User: The target is a Cys-tRNA(Pro)/Cys-tRNA(Cys) deacylase from Cyanobacteriota.

Target sequence: MKTNAARLLDALDIDYGILTYPVDPNNLVAGATADKLGLPHDQVFKTLVIRGDRNGICLAVLAANAQLNLKALAKLTKDRKVLPVPLKEVQPLTGYIRGGVTALACKRHYPTYVDEWIEAHDHIAVSAGMRGAMLWLTPQDYIKATQATVGAIAM

Starting minibinder: MKILNEVVRAEASSDDDYIYVNLFIAGKKEPLPFEFSKRSRSARMGRRMLRELRRKGLLRVLN

This is the structural model for those sequences.
């Protein structure tokens, strides 16, 4: 299997691993994935698709056990308000299905914001762009690949 | 890679396209299952992981 996310990492000469896990279609939350892999919940990172009232779509990346701080994100995006998009919009916007959303190689480029906690571990796990697979790479390489802005966006 | 400090044993195997490494972590029943494509940049991480596991005396190669 080769996802667009993995192809992007290959093109950027970034080292990565692939972790596999069984999919429960009734429980797609990132914390459940961390449990199946036996990884700390703050080493697995989830991607949320967010709409700002002035600047449009962005991606917010934060630890599986964290909640997005909407006000903090809005300051970084320069919007008055930001909100998660409805689930039905995720695939048309990103090309990825729920439980397989990644900031890597979305079908369009979106500004990406990553919570500063991502640097707490020497390697992190993020979705590979499909259910049942995570990419394992350094946070430095992840930030490079996504061209992300790092900030305090989790609470 | 700090996760390897938690490993008590590892098993590696391969097919034509992938290197597979199962890391067995102290206190956990199921292994952490890595795969590394031989036709991609991920093979470099796989080789590095195997070298470190071999140096630690934790690696068993299956096939």
């Amino acid at each position: 299997m080769k996802t667009n996310a993995a192809r992007l990492l290959d093109a950027l000469d970034i080292d990565y691993g692939i972790l596999t896990y069984p999919v429960d279609p009734n429980n797609l939350v990132a914390g459940a994935t961390a449990d199946k892999l036996g990884l700390p919940h703050d080493q697995v990172f989830k991607t949320l698709v967010i709409r700002g009232d002035r600047n449009g779509i962005c991606l917010a990346v934060l630890a599986a056990n964290a909640q997005l701080n909407l006000k903090a994100l809005a300051k970084l995006t320069k919007d008055r308000k930001v909100l998660p998009v409805p689930l039905k919009e995720v695939q048309p916007l990103t090309g990825y299905i729920r439980g397989g959303v990644t900031a890597l190689a979305c079908k369009r480029h979106y500004p990406t914001y990553v919570d500063e906690w991502i640097e707490a571990h020497d390697h992190i796990a993020v979705s590979a762009g499909m259910r049942g697979a995570m990419l394992w790479l350094t946070p430095q390489d992840y930030i490079k690949a996504t061209q992300a802005t790092v900030g305090a966006i989790a609470m | 890679m700090k996760i390897l400090n938690e490993v008590v044993r590892a098993e590696a195997s391969s097919d034509d396209d992938y290197i597979y490494v199962n890391l067995f972590i102290a206190g956990k029943k199921e292994p952490l299952p890595f795969e590394f494509s031989k036709r991609s940049r991920s093979a470099r991480m796989g080789r590095r992981m195997l070298r470190e596991l071999r140096r630690k005396g934790l690696l068993r190669v299956l096939n």

Model: All structures and outcomes here come from computer prediction, not from experiment.

User: In the first round, is F34L with R41D predicted to gain affinity?

Model: No, predicted affinity falls sharply. In the template, the best design so far, Phe34 rests against the target's Leu19 and Trp136, and Arg41 forms a salt bridge with its Asp13. The variant cannot be placed reliably. A smaller hydrophobic side chain and a negative charge beside target aspartates could both contribute.

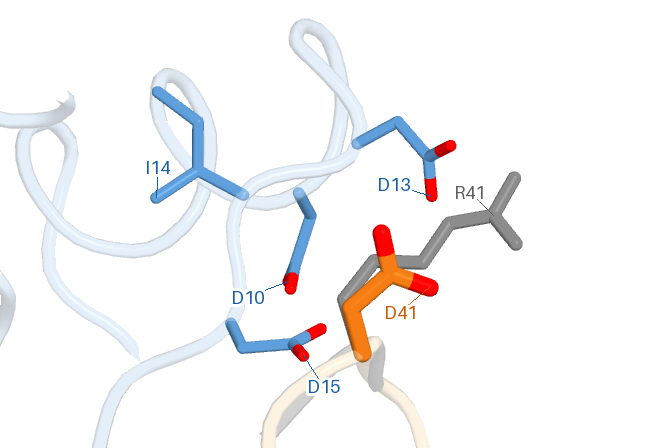
R41D near target Asp10, Asp13 and Asp15, overlaid on the template's pose, with the old side chain gray, the new one orange and target residues blue. Here and below, any dashes link polar atoms that lie close in one sampled model; the description keeps to bonds found in a majority of the models.

User: If I3V and K28R were the only differences from the template, would binding remain the same?

Model: Yes, it is predicted to stay about level. Val3 still touches the target's Trp136, and Arg28 keeps the lysine's hydrogen bond to the backbone of target Gly38. These conservative mutations are not carried forward.

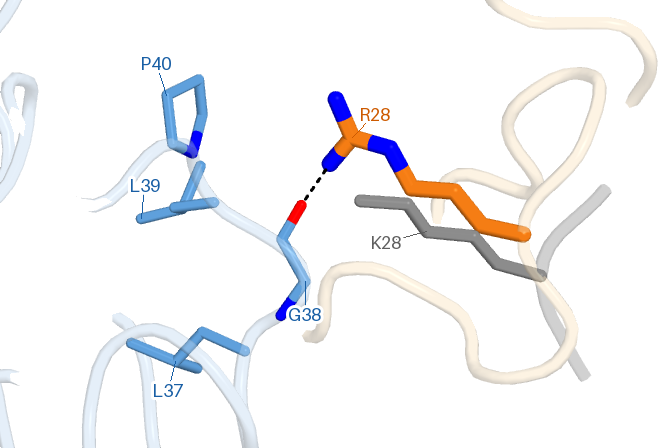
K28R beside target Leu37, Gly38 and Leu39.

User: Following F36Y, how does the binder compare with the template?

Model: It is predicted to bind far worse. Phe36 lies against the target's Gly17, whereas the tyrosine variant has no dependable binding position. The added hydroxyl may not fit so near the target's backbone, though no contacts are available to confirm that.

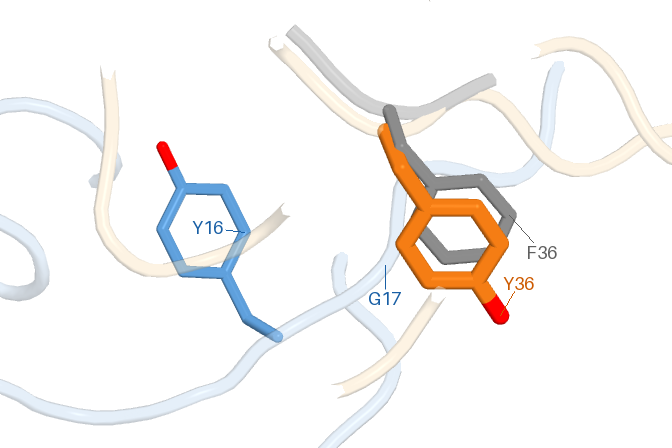
F36Y beside target Tyr16 and Gly17.

User: Is binding lost with E35D and R44A?

Model: Yes, predicted binding declines steeply. Asp35 keeps the backbone hydrogen bond to target Ile18, but the shorter side chain stops packing against Ile18 and Thr20. Ala44 gives up the arginine's salt bridges to target Asp13 and Asp15, and binder Ser40 loses its hydrogen bond to target Tyr16. Either mutation could be responsible.

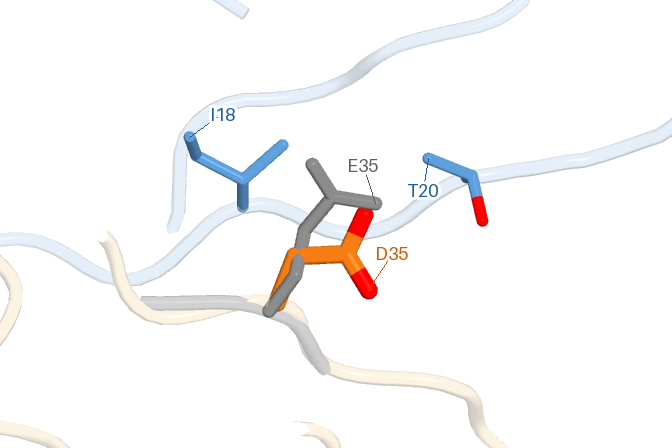
E35D beside target Ile18 and Thr20.

User: Does L32W favour binding or disfavour it?

Model: It strongly disfavours it in the prediction. Leu32 nestles among the target's Leu19, Leu37 and Leu39, and with tryptophan the complex becomes uncertain. The large, rigid ring is probably too bulky for this hydrophobic patch.

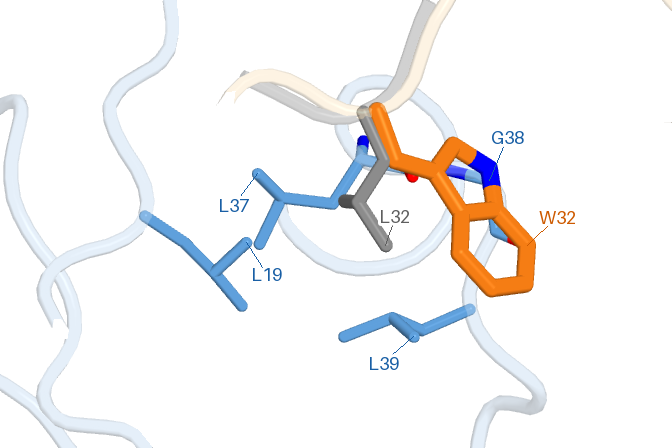
L32W among target Leu19, Leu37, Gly38 and Leu39.

User: Any binding penalty from P33E and S40K?

Model: None; they bring a predicted bonus and enter the template. Glu33 keeps the proline's backbone hydrogen bond to target Thr20. Position 40 trades a hydrogen bond to target Tyr16 for contact with Asp10, while binder Leu32 shifts from target Leu19 and Leu37 toward Gly38. Removing proline may suit the strand, and lysine may suit the acidic neighbour, but their effects cannot be separated.

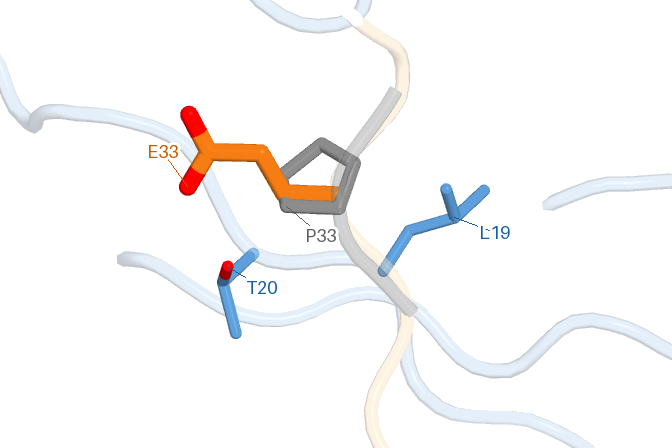
P33E beside target Leu19 and Thr20.

User: Is E33L expected to raise affinity?

Model: No, predicted affinity is essentially unchanged, so Glu33 stays. Leucine makes the same backbone hydrogen bond to target Thr20, suggesting that this position binds mainly through its main chain.

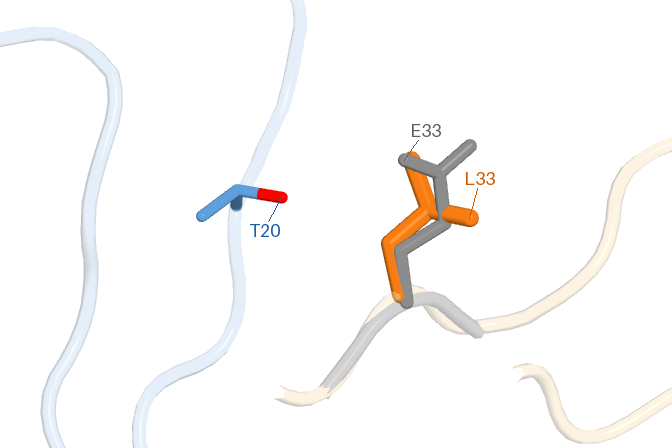
E33L beside target Thr20.

User: With only Y18L and F34L changed, would binding stay the same?

Model: No, it is predicted to decrease greatly. Leu18 cannot make the tyrosine's hydrogen bond to the backbone of target Met1. Leu34 still reaches target Leu19 but not Trp136, which the binder's own Met1 also leaves. Both designs containing F34L fare badly, which casts suspicion on it, although each carries another mutation.

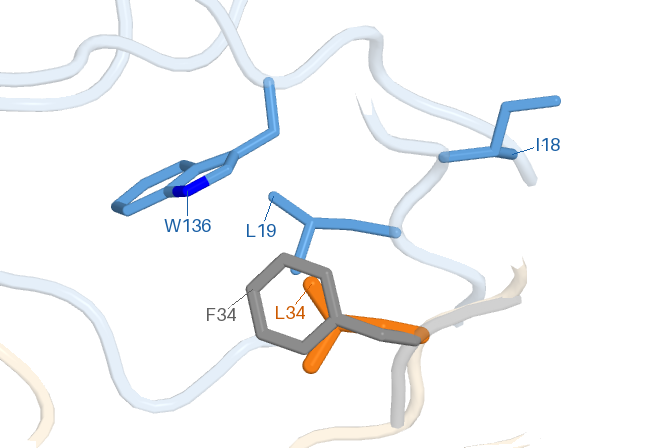
F34L near target Ile18, Leu19 and Trp136.

User: How does the binder compare after F34W and R41Y?

Model: Its predicted binding is much worse, with no trustworthy arrangement on the target. Tryptophan may crowd the space Phe34 fills by target Leu19 and Trp136, and tyrosine lacks the charge that pairs Arg41 with target Asp13.

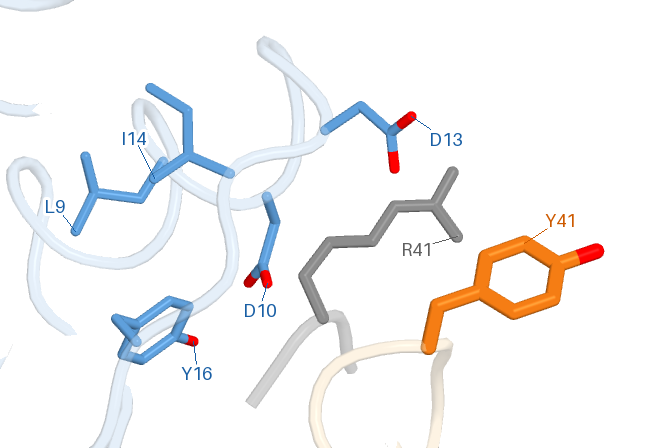
R41Y near target Asp10, Asp13 and Tyr16, overlaid on the template's pose.

User: Is binding lost with I25R?

Model: No, the prediction shows a gain, and Arg25 joins the template. Ile25 has no lasting contact with the target, whereas arginine hydrogen-bonds to the backbone of its Leu37 and Gly38. A long hydrogen-bond donor plausibly suits the carbonyls at this helix end. Binder Lys28 gives up its own bond to Gly38, and Leu32 moves back onto target Leu19 and Leu37, away from Gly38 and Leu39.

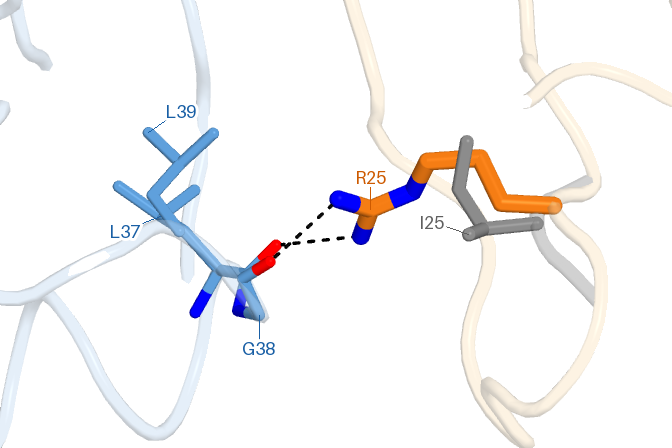
I25R beside target Leu37, Gly38 and Leu39.

User: Does A26P favour binding or disfavour it?

Model: Neither, the prediction suggests. Both alanine and proline sit in a binder loop without steady contact with the target, and the template keeps Ala26.

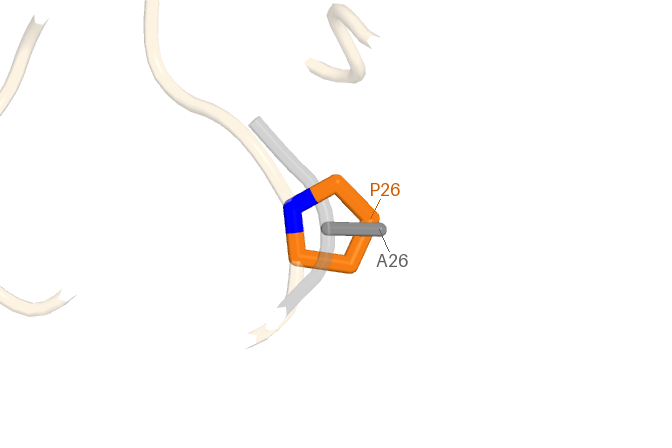
A26P, with no target residue near enough to be drawn.

User: Any penalty from R25Y and R41S?

Model: Yes, a predicted penalty. Tyr25 loses the arginine's bonds to the backbone of target Leu37 and Gly38. Ser41 hydrogen-bonds to target Asp10 and the backbone of Ile14, but forfeits the salt bridge to Asp13. These new bonds, and binder Lys28 regaining its bond to Gly38, apparently do not make up for the two arginines.

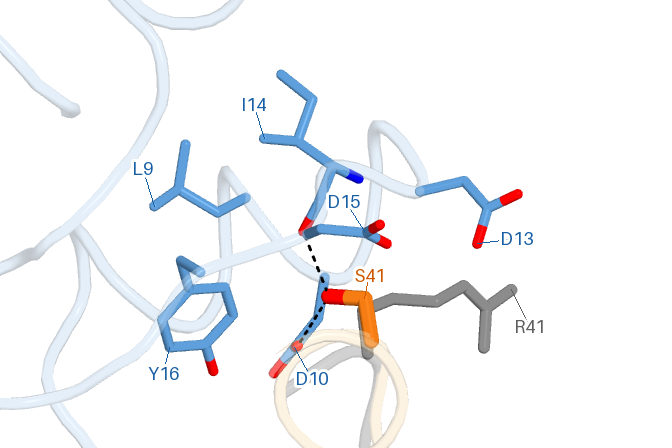
R41S near target Asp10, Asp13 and Ile14.

User: Do K2R and K28R give a gain in affinity?

Model: No, they reduce predicted affinity. Each arginine keeps the lysine's contacts, with target Asp122 and Gly38 respectively. Elsewhere, binder Met1 leaves target His123, and binder Glu35 stops packing against target Ile18. K28R seems tolerated alongside I3V, so K2R is the likelier cause, but the template has changed since then and the local contacts offer no explanation.

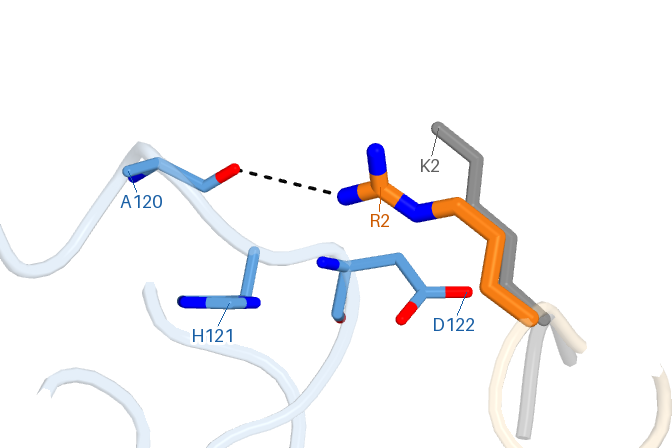
K2R near target Ala120, His121 and Asp122.

User: If A12S and E33K were the only differences, would binding remain the same?

Model: No, it is predicted to increase, and both go into the template. Position 12 stays clear of the target, and Lys33 keeps the same backbone bond to target Thr20. The contacts do not explain the gain or show which mutation supplies it.

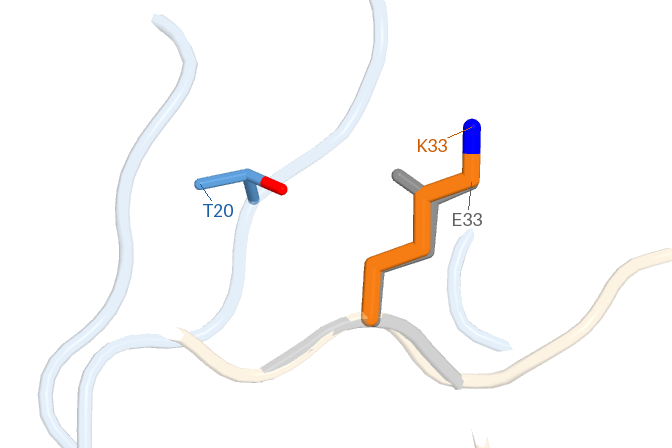
E33K beside target Thr20.

User: Following F36D, how does the binder compare?

Model: It is predicted to bind comparably, and the template keeps Phe36. Aspartate loses the contact with target Gly17 and sits near the like-charged Asp15. However, binder Phe34 shifts from target Trp136 to Gly17, and binder Glu35 and Met45 gain hydrogen bonds to target Met1 and Asp15 respectively. This rearrangement may compensate, so a ring at 36 appears dispensable, even though tyrosine is poorly tolerated.

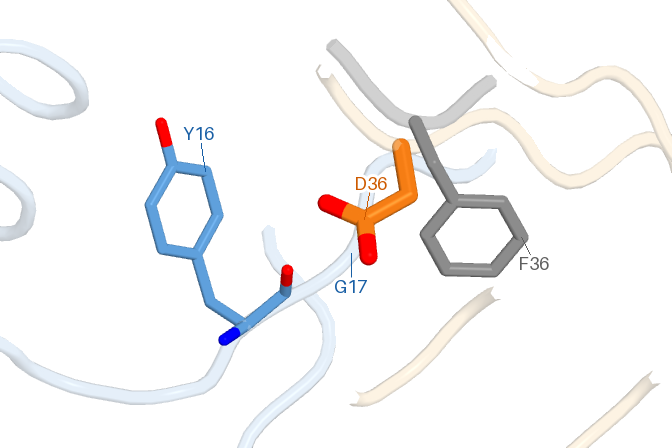
F36D beside target Tyr16 and Gly17.

User: Is binding lost with Y18G and R25N?

Model: Yes, predicted binding declines. Gly18 has no side chain to reach target Met1, and Asn25 seems too short to reach the backbone of target Leu37 and Gly38. Binder Arg41 gains a salt bridge to target Asp15, but that apparently falls short of offsetting the losses.

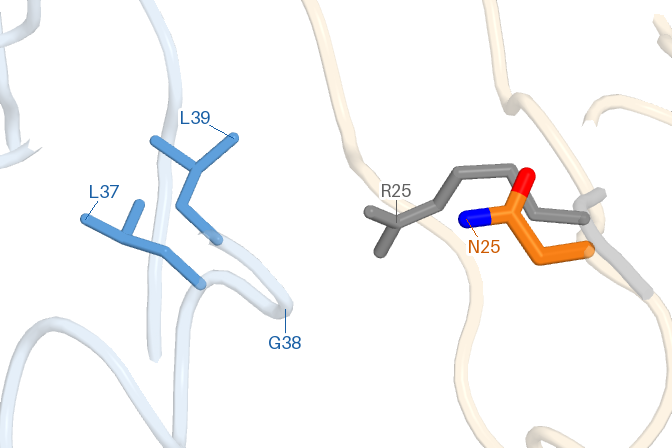
R25N near target Leu37, Gly38 and Leu39.

User: Do K2R and F36H favour binding or disfavour it?

Model: They are predicted to disfavour it heavily. Arg2 still touches target Asp122 but loses the backbone hydrogen bond, and His36 only grazes target Tyr16 and Gly17. Binder Met1 also leaves target His123 and Trp136. A loosened N-terminus or a poorly fitting polar ring could each contribute.

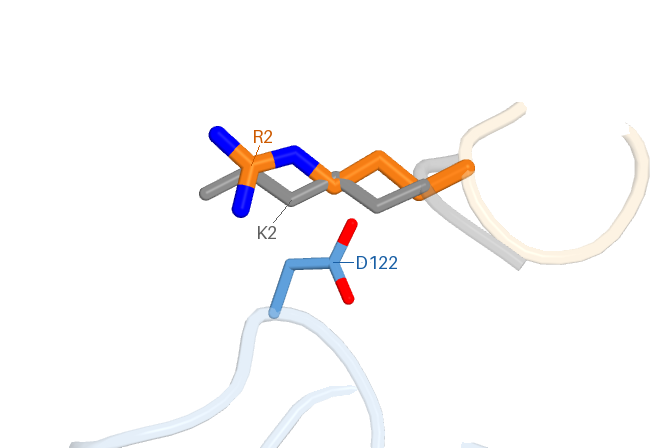
K2R beside target Asp122.

User: Any penalty from N22K and K40G?

Model: None predicted, and no bonus either, so neither is kept. Position 22 makes no steady contact with the target as either residue. Gly40 loses most of the contact with target Asp10, but also removes a positive charge near the target's Lys2. Those effects may cancel.

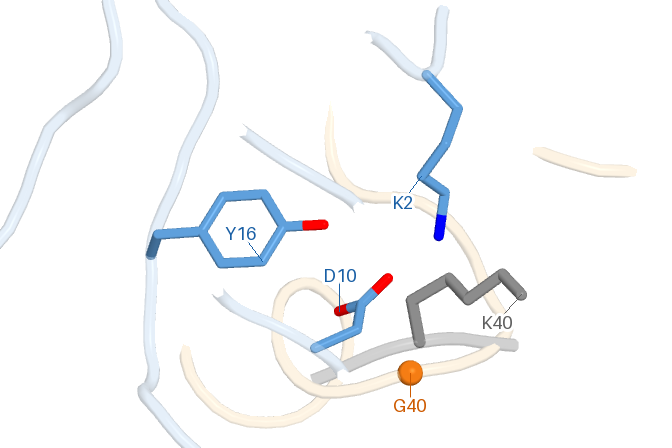
K40G near target Lys2, Asp10 and Tyr16.

User: Which design is best overall?

Model: It is the template carrying A12S, I25R, P33K and S40K. It is predicted to bind far better than the starting design, with a confidently modelled interface.

Final sequence: MKILNEVVRAESSSDDDYIYVNLFRAGKKEPLKFEFSKRKRSARMGRRMLRELRRKGLLRVLN

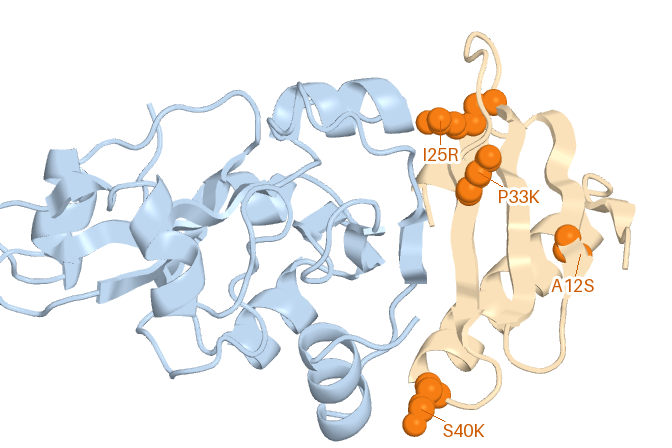
The whole final complex, with the target pale blue, the binder pale orange and side chains that differ from the start as orange spheres.

User: What does this target want from a binder?

Model: The predictions favour a strand paired with target Ile18 and Thr20 through the backbone of binder residues 35 and 33. The best design has glutamate at 35 and lysine at 33, though 33 accepts varied side chains. Beside them, Leu32 and Phe34 cover hydrophobic patches around target Leu19, Leu37 and Trp136, with binder Met1, Ile3 and Met45 also meeting Trp136.

Positive charge from binder Arg41, Arg44 and Arg48 complements target Asp13 and Asp15. Hydrogen-bond donors reach the target's backbone, Tyr18 at Met1 and Arg25 at Leu37 and Gly38. I25R is the only mutation that improves predicted binding when tested alone.

The predictions argue against tryptophan at binder position 32 and tyrosine at 36. With less certainty, because these mutations come in pairs, they also argue against arginine at 2, histidine at 36, resizing Phe34, shortening Glu35, and replacing Tyr18, Arg25, Arg41 or Arg44.